A helical glutamate sits at the centre of this site on the DUF488 domain-containing protein, hydrogen-bonded to the backbone of an antibody Fv loop. All structures and effects on binding described here are a prediction model's plausible guesses, not measurements.

Target sequence: MIYTSYFAKLKELEKHNIIPISICGKTPDWYKGLQYKKLAPKYGFFMEWKKNHDNDYYIERFKVEVLDVLDATTVIKELNYLVPNVNGKDIALICYEKPSDFCHRYLVAEWLNQNGFQCEEWRRK

Starting Fv: VH: EVQLVQSGAEVKKPGSSVKVSCKASGGDFRDGSSSWVRQAPGQGLEWMGVIRPRRGRTDYAQKFQGRVTITADESTSTAYMELSSLRSEDTAVYYCARRNRNEFFFVLVYWGQGTLVTVSS VL: NFMLTQPHSVSESPGKTVTISCTRSSGDIEWYGVQWYQQRPGSAPTTVIYRDDERPSGVPDRFSGSIDSSSNSASLTISGLKTEDEADYYCQSGELLKQLIVFGGGTKLTVL

The predicted pose of the binder on its target:
Amino acid sequence: MIYTSYFAKLKELEKHNIIPISICGKTPDWYKGLQYKKLAPKYGFFMEWKKNHDNDYYIERFKVEVLDVLDATTVIKELNYLVPNVNGKDIALICYEKPSDFCHRYLVAEWLNQNGFQCEEWRRK
Amino acid sequence: EVQLVQSGAEVKKPGSSVKVSCKASGGDFRDGSSSWVRQAPGQGLEWMGVIRPRRGRTDYAQKFQGRVTITADESTSTAYMELSSLRSEDTAVYYCARRNRNEFFFVLVYWGQGTLVTVSS
Amino acid sequence: NFMLTQPHSVSESPGKTVTISCTRSSGDIEWYGVQWYQQRPGSAPTTVIYRDDERPSGVPDRFSGSIDSSSNSASLTISGLKTEDEADYYCQSGELLKQLIVFGGGTKLTVL
Repeated sequence: MIYTSYFAKLKELEKHNIIPISICGKTPDWYKGLQYKKLAPKYGFFMEWKKNHDNDYYIERFKVEVLDVLDATTVIKELNYLVPNVNGKDIALICYEKPSDFCHRYLVAEWLNQNGFQCEEWRRK
Repeated sequence: EVQLVQSGAEVKKPGSSVKVSCKASGGDFRDGSSSWVRQAPGQGLEWMGVIRPRRGRTDYAQKFQGRVTITADESTSTAYMELSSLRSEDTAVYYCARRNRNEFFFVLVYWGQGTLVTVSS
Repeated sequence: NFMLTQPHSVSESPGKTVTISCTRSSGDIEWYGVQWYQQRPGSAPTTVIYRDDERPSGVPDRFSGSIDSSSNSASLTISGLKTEDEADYYCQSGELLKQLIVFGGGTKLTVL
């Protein structure tokens, strides 16, 4: 199973044996886990977005510059390669923002589902 | 606070076109996208399409692809919706709606008063 | 694509509380969020809730919204019902990459 989540949930993910993989361009200094930067926003449009606060601009640039140049099947294979002994284990693609804030993990989740790979936000059970 | 004022009611014949305007006041026209939503008599709300600020990118609902054209004029803070090849089934109230700054395009906050378009022979 | 399902009608007495549900058929409802619109007869829709639980300026705090992730549903709750609350209520959500906006079928609220 592929989940999405955010850094504040790392302890909960570990408790449920879910392996976190950061999809941020830069992680917190204390984070020592796995990273997959091909799904990170590009610096240029990210810095412009921080200035203009236009979420529609961000969605367009992330689609064109990040998602459209990737193959979802290839991305899944690469994610599985990062995780030692992936058999029977779940992963979570993580970024900074809590669910009430916009984050590119929403776009990645939608993209994976559109390409036939189930992906949903981790919810405490 | 954003206010949206639409053009007046229209009566059209089948096969013709209609162009509805939506003038925004208050706020910056470039800070939000404009969506068009219609409501046939006794029916629910149906999204038609959106035009985004900056480069003027549009997206249309599949049902209207090829018949709807949404444009905007930043100098007059006005969005337009043109629907061609009109049928009697296109009789509806047409609304413009705008998102707030920093929201996704689908977070509609401000609504126009509506424009009745009647298609009859 | 996805659908939003609402009850056709609900009713309740003045002063009481009513809850209108909205269930999303696919995609995480908490992820995409939900808007709620009020439409009185003969009038344009007005936004009463956006982003699940936010009220636009001028909307009384007796209107509240919530999400239940386990059922993939949203709720609009109206407390202290007034006769002026009698209207049609629509939930609405979307998708980011597919550029979709989808409305629920609407719920007619009758205040007895």

Numbering is sequential along each chain. Antibody residues are marked VH or VL, and unmarked residues belong to the target. At the start, CDR-L3 holds that glutamate, Glu110, CDR-L1 reaches Arg123, and the VH loops cover the stretch from His53 to Ile59. Each candidate is made from, and compared with, the best design so far, the incumbent.

The VH Arg54→Asp + VL Leu97→Val variant probably binds far less strongly. In the incumbent, VL Leu97 rests against Lys63, Leu67, Leu107, Glu110 and Trp111, while VH Arg54 grazes the target's Asp54. The candidate cannot be placed reliably. Valine may underfill the patch, or the new aspartate may repel Asp54.

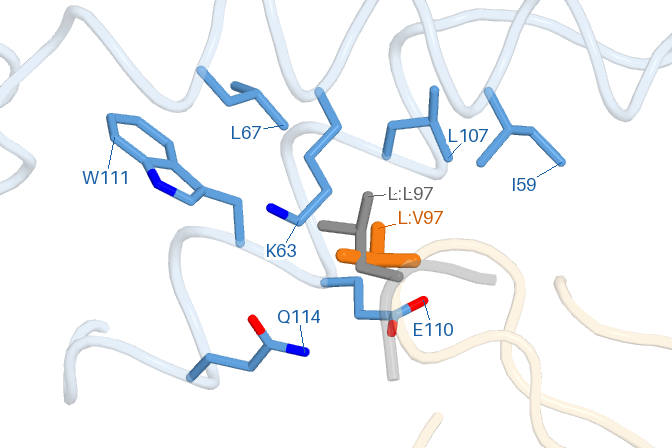
VL Leu97→Val is laid onto the earlier pose, with the old side chain gray, the new one orange, and target residues including Leu67, Leu107 and Trp111 blue. Here and below, any dashes link polar atoms that lie close in one sampled model; the text goes by what most predictions agree on, which may be fewer bonds.

The model suggests that VH Phe104→Ser + VL Asp28→Ser leaves affinity lower than before. VH Phe104, in CDR-H3, lies against Asn55, Ile59 and Phe102, and VL Asp28 forms a salt bridge with Arg123. The new pose is uncertain, but serine supplies neither a ring nor a charge, so either loss could matter.

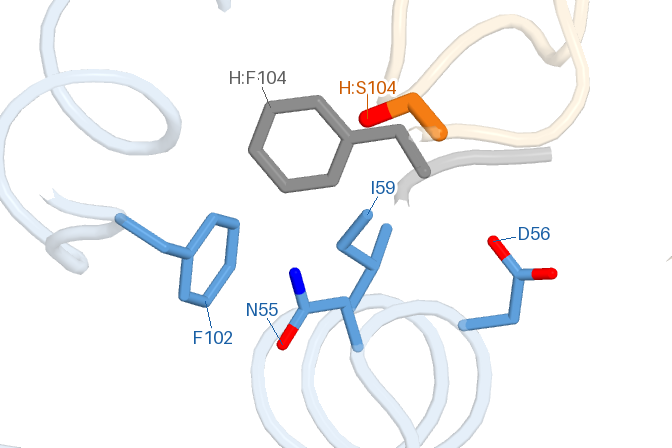
VH Phe104→Ser is shown with target Asn55, Ile59 and Phe102.

From what the model says, VL Leu97→His likely diminishes binding greatly. No dependable pose emerges. A flat, polar imidazole presumably suits the hydrophobic surface of Leu67, Leu107 and Trp111 much less well than leucine does.

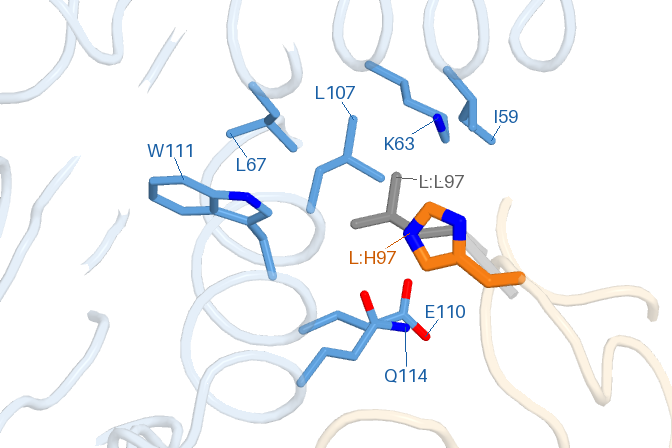
VL Leu97→His is shown with target Leu67, Leu107 and Trp111.

The VH Glu103→Val variant is predicted to bind less strongly. This CDR-H3 glutamate only brushes Asn55 and Asp56, and the candidate's placement is unresolved, so the contacts do not explain the loss.

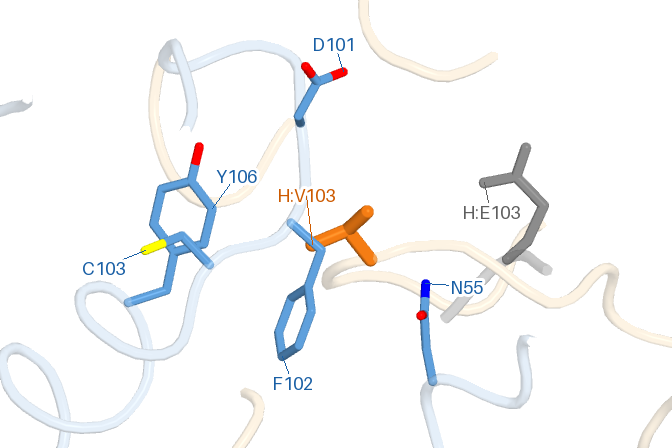
VH Glu103→Val is laid onto the earlier pose near target Asn55, Asp101 and Phe102.

The model suggests that VH Phe104→Ala lowers affinity. It offers no trustworthy pose, but a methyl group can hardly replace the ring's packing against Asn55, Ile59 and Phe102.

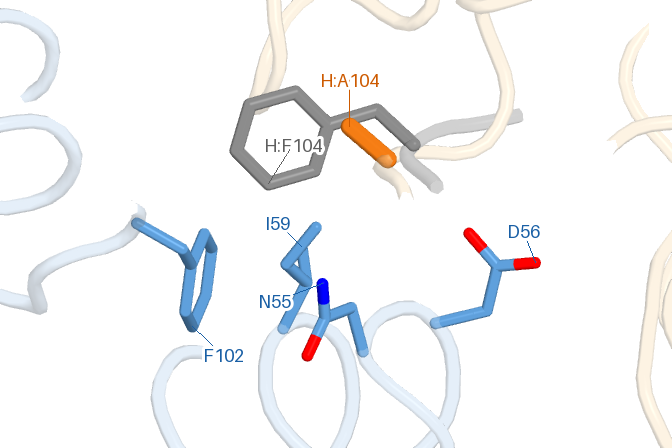
VH Phe104→Ala is shown with target Asn55, Ile59 and Phe102.

According to the model, VL Glu95→Thr likely enhances binding. The original CDR-L3 glutamate puts a negative charge close to Glu110, whereas the neutral threonine makes only marginal contact there. Relief of repulsion is the likely reason, and this candidate becomes the incumbent.

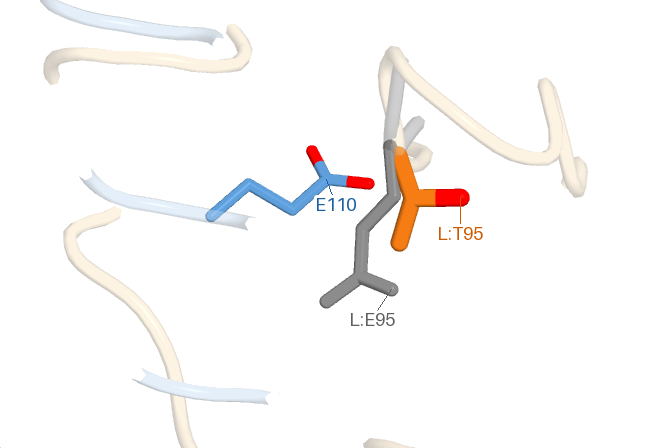
VL Glu95→Thr is shown with target Glu110.

The VH Ser33→Asn + VL Leu97→His variant is expected to bind far less strongly. VH Ser33, in CDR-H1, has no lasting target contact, while VL Leu97 covers Leu67, Leu107, Glu110 and Trp111. The pose is doubtful, but histidine alone was similarly costly and is the likelier cause.

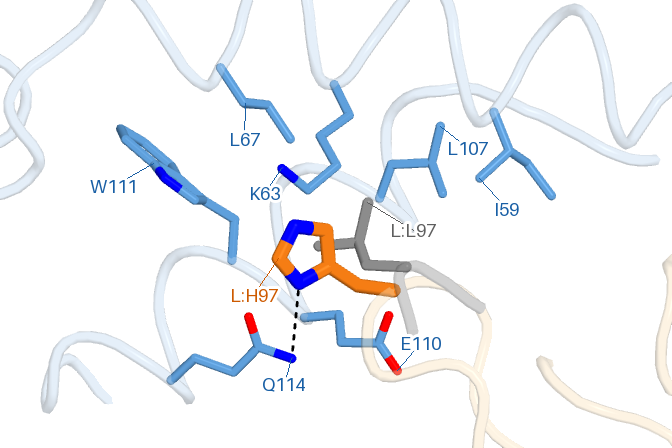
VL Leu97→His is shown with target Leu67, Leu107, Glu110 and Trp111.

The model suggests that VL Asp28→Arg + VL Glu30→Asp leaves affinity lower. Both original CDR-L1 acids form salt bridges with Arg123. The candidate has no reliable placement; the reversed charge may repel Arg123, and the shorter acid may fail to reach it.

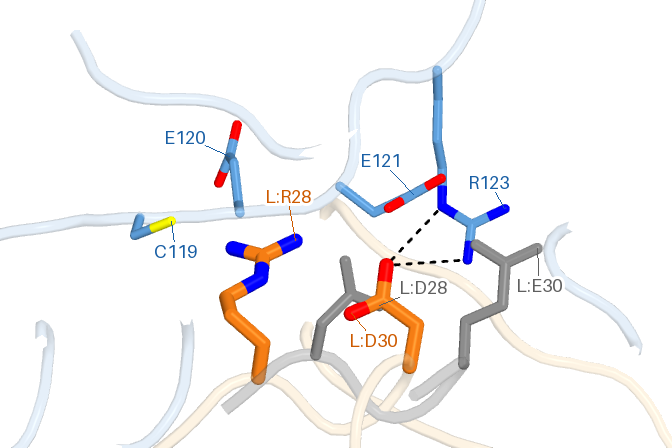
VL Asp28→Arg + VL Glu30→Asp is shown with target Glu120, Glu121 and Arg123.

From what the model says, VL Thr95→Val likely diminishes binding. Both side chains merely skim Glu110, and VH Asn102 gains packing against His53, so the contacts offer no clear explanation. At this side-chain size, a hydroxyl may suit the nearby carboxylate better than a methyl does.

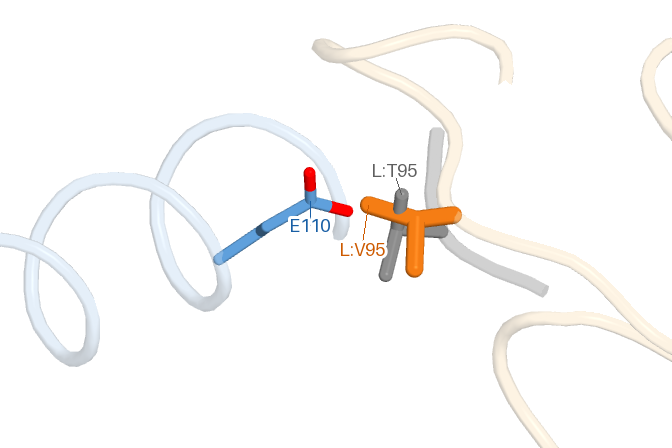
VL Thr95→Val is shown with target Glu110.

The VH Arg101→His variant is predicted to bind about as strongly as the incumbent. The CDR-H3 arginine lightly touches Asn52, Asp54, Asn55 and Asp56, while histidine settles against Asp54. The exchange appears even and is not kept.

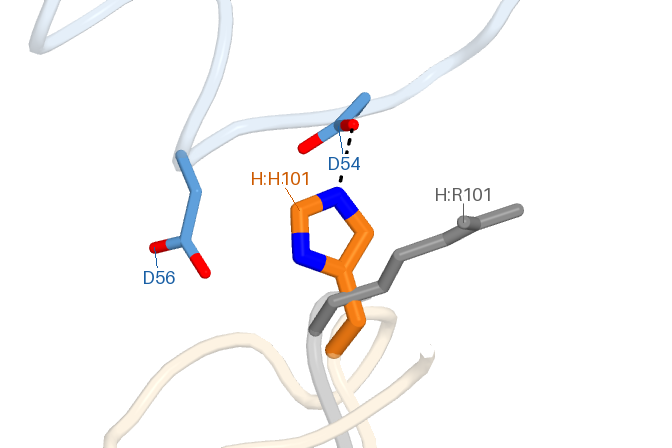
VH Arg101→His is shown with target Asp54 and Asp56, the old binder laid onto the new pose.

The model suggests that VH Arg55→Gln + VH Arg57→Tyr leaves affinity about where it was. In CDR-H2, glutamine removes a positive charge near Arg61 and grazes Asp54 and the target's Tyr57. The new tyrosine, like the arginine it replaces, hardly meets Glu60. Although VH Arg52 and VH Phe105 gain hydrogen bonds with Asp56, the incumbent stands.

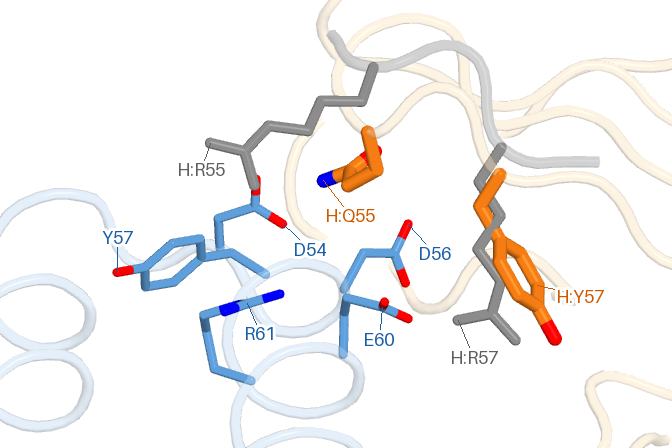
VH Arg55→Gln + VH Arg57→Tyr is shown with target Asp54, Tyr57, Glu60 and Arg61.

On the present incumbent, VH Phe104→Ala likely diminishes binding, according to the model. The ring it removes still contacts Asn55, Ile59 and Phe102, and the pose again becomes uncertain, which supports a need for bulk here.

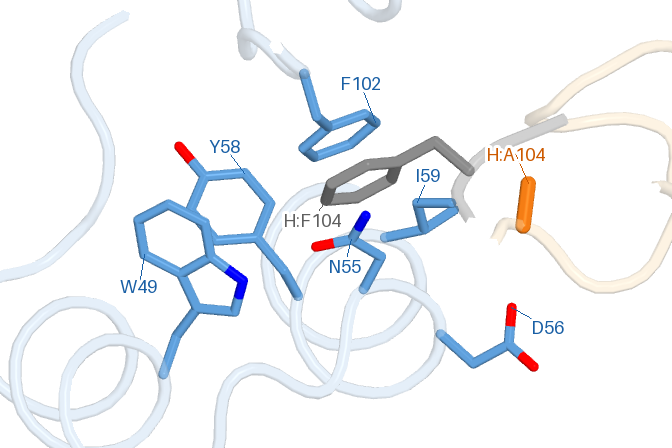
VH Phe104→Ala is shown with target Trp49, Asn55, Ile59 and Phe102.

The VL Trp31→Tyr + VL Glu54→Lys variant is expected to bind more strongly. In CDR-L1, tyrosine keeps the tryptophan's packing against Tyr106, Ala109, Glu120 and Glu121 and adds Cys119. It also hydrogen-bonds to Thr4 and the backbone of Glu120 and Glu121. In CDR-L2, lysine just reaches Ser100, where glutamate had no steady contact. Elsewhere, VH Arg101 gains contact with His53, and VL Leu96 with Tyr106. The new hydrogen bonds are a plausible cause, though the charge reversal may also suit this acidic site. Both mutations are carried forward.

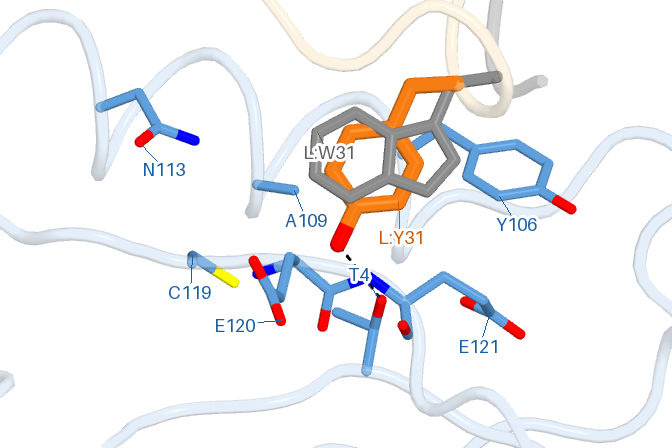
VL Trp31→Tyr is shown with target Thr4, Tyr106, Ala109 and Glu121.

The model suggests that VH Arg99→Lys + VL Thr95→Leu leaves affinity roughly unchanged. Lysine gives up the CDR-H3 salt bridge with Asp56, while leucine packs against Glu110. Other contacts shift both ways, with gains at VL Asp28 and VL Lys98 and losses at VH Arg101 and VL Tyr31. These effects may cancel, and neither mutation is kept.

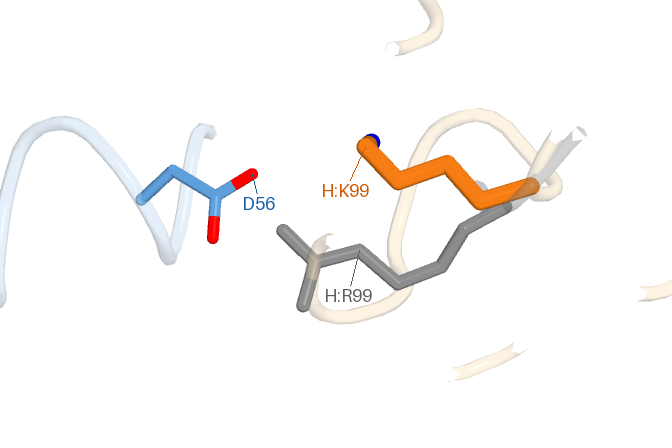
VH Arg99→Lys is shown with target Asp56.

From what the model says, VH Arg55→Phe likely has little effect on binding. Arginine pairs with Glu60 but lies near the like-charged Arg61, whereas phenylalanine rests on Tyr57 and Glu60. Meanwhile, VH Asp31 approaches the like-charged Asp54, and VH Arg101 and VL Tyr31 lose some packing. The trade seems balanced, and the incumbent stays.

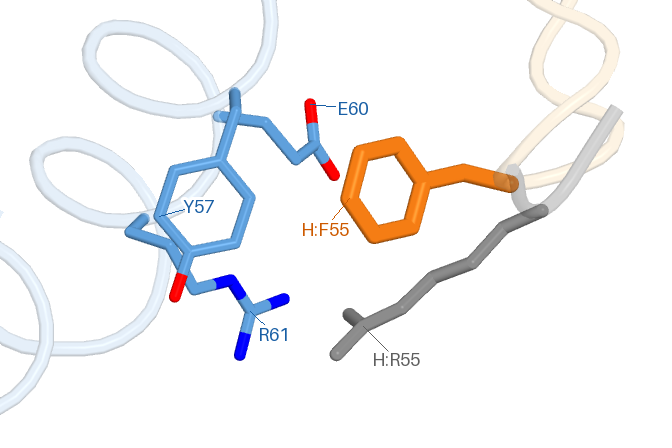
VH Arg55→Phe is shown with target Tyr57, Glu60 and Arg61, the old binder laid onto the new pose.

The VH Arg55→Phe + VH Asn102→Gly variant is predicted to bind more strongly. Phenylalanine again trades the Glu60 salt bridge for packing, now on Asp56 as well as Tyr57 and Glu60. VH Asn102 had a backbone hydrogen bond to Asn55, while glycine lightly touches His53, Asp54 and Asn55. VH Arg99 gains a salt bridge with Asp54 and VL Asp28 a hydrogen bond to the Glu121 backbone, although VH Arg101 loses contacts and VH Arg57 nears Lys63. Since phenylalanine alone was neutral, the gain appears to need glycine, which may let CDR-H3 settle differently. Both mutations enter the incumbent.

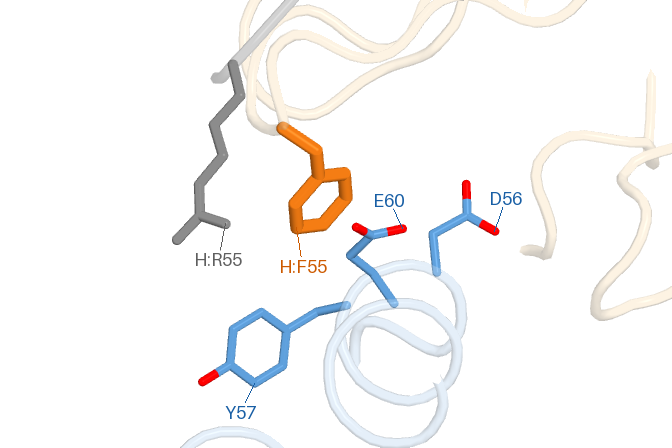
VH Arg55→Phe is shown with target Asp56, Tyr57 and Glu60, the old binder laid onto the new pose.

The model suggests that VH Phe104→Tyr leaves affinity higher than before. Tyrosine preserves the ring's packing against Asn55, Ile59 and Phe102. Its hydroxyl shows no new hydrogen bond, and VH Arg99 loses its salt bridge with Asp56, so the contacts do not account for the gain. The mutation is kept.

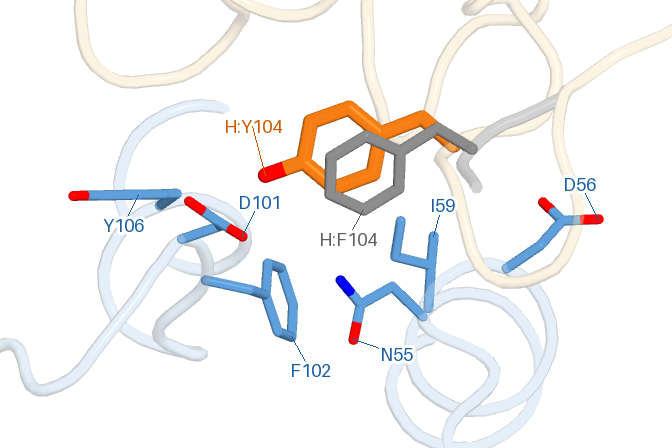
VH Phe104→Tyr is shown with target Asn55, Ile59, Asp101 and Phe102.

The best design overall carries VH Arg55→Phe + VH Asn102→Gly + VH Phe104→Tyr + VL Trp31→Tyr + VL Glu54→Lys + VL Glu95→Thr. Its interface is modelled with confidence, and it is predicted to bind far better than the starting Fv.

Final Fv: VH: EVQLVQSGAEVKKPGSSVKVSCKASGGDFRDGSSSWVRQAPGQGLEWMGVIRPRFGRTDYAQKFQGRVTITADESTSTAYMELSSLRSEDTAVYYCARRNRGEYFFVLVYWGQGTLVTVSS VL: NFMLTQPHSVSESPGKTVTISCTRSSGDIEYYGVQWYQQRPGSAPTTVIYRDDKRPSGVPDRFSGSIDSSSNSASLTISGLKTEDEADYYCQSGTLLKQLIVFGGGTKLTVL

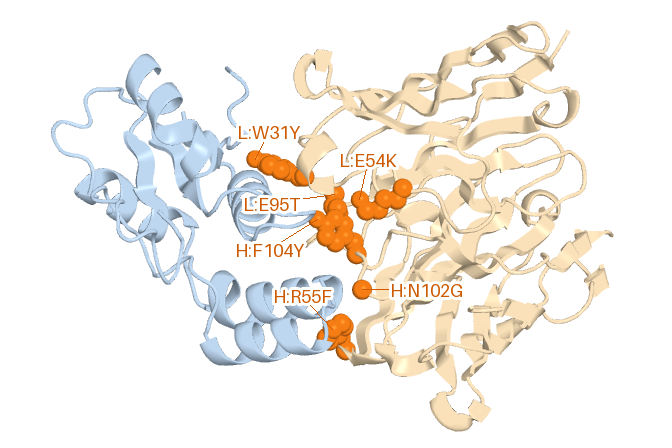
The whole final complex is shown with the target pale blue, the binder pale orange and the side chains that differ from the start as orange spheres.

For this target, the predictions favor two packing anchors: leucine at VL 97 against Leu67, Leu107 and Trp111, and an aromatic ring at VH 104, preferably tyrosine, against Asn55, Ile59 and Phe102. Glu110 is held by VL Tyr32 and the backbone of VL 96 to 98, and at nearby VL 95, threonine is preferred to glutamate or valine. Tyrosine at VL 31, tested together with lysine at VL 54, offers both packing and hydrogen bonds. Phenylalanine at VH 55 is favored when accompanied by glycine at VH 102.

Around these positions, the predictions favor complementary charge, with an acid at VL 28 for Arg123 and VH arginines facing Asp54, Asp56 and Glu60. They disfavor histidine at VL 97, small side chains at VH 104, valine at VH 103 and a negative charge beside Glu110. On the weaker evidence of paired mutations, they also argue against valine at VL 97 and charge reversal at VH 54 or VL 28.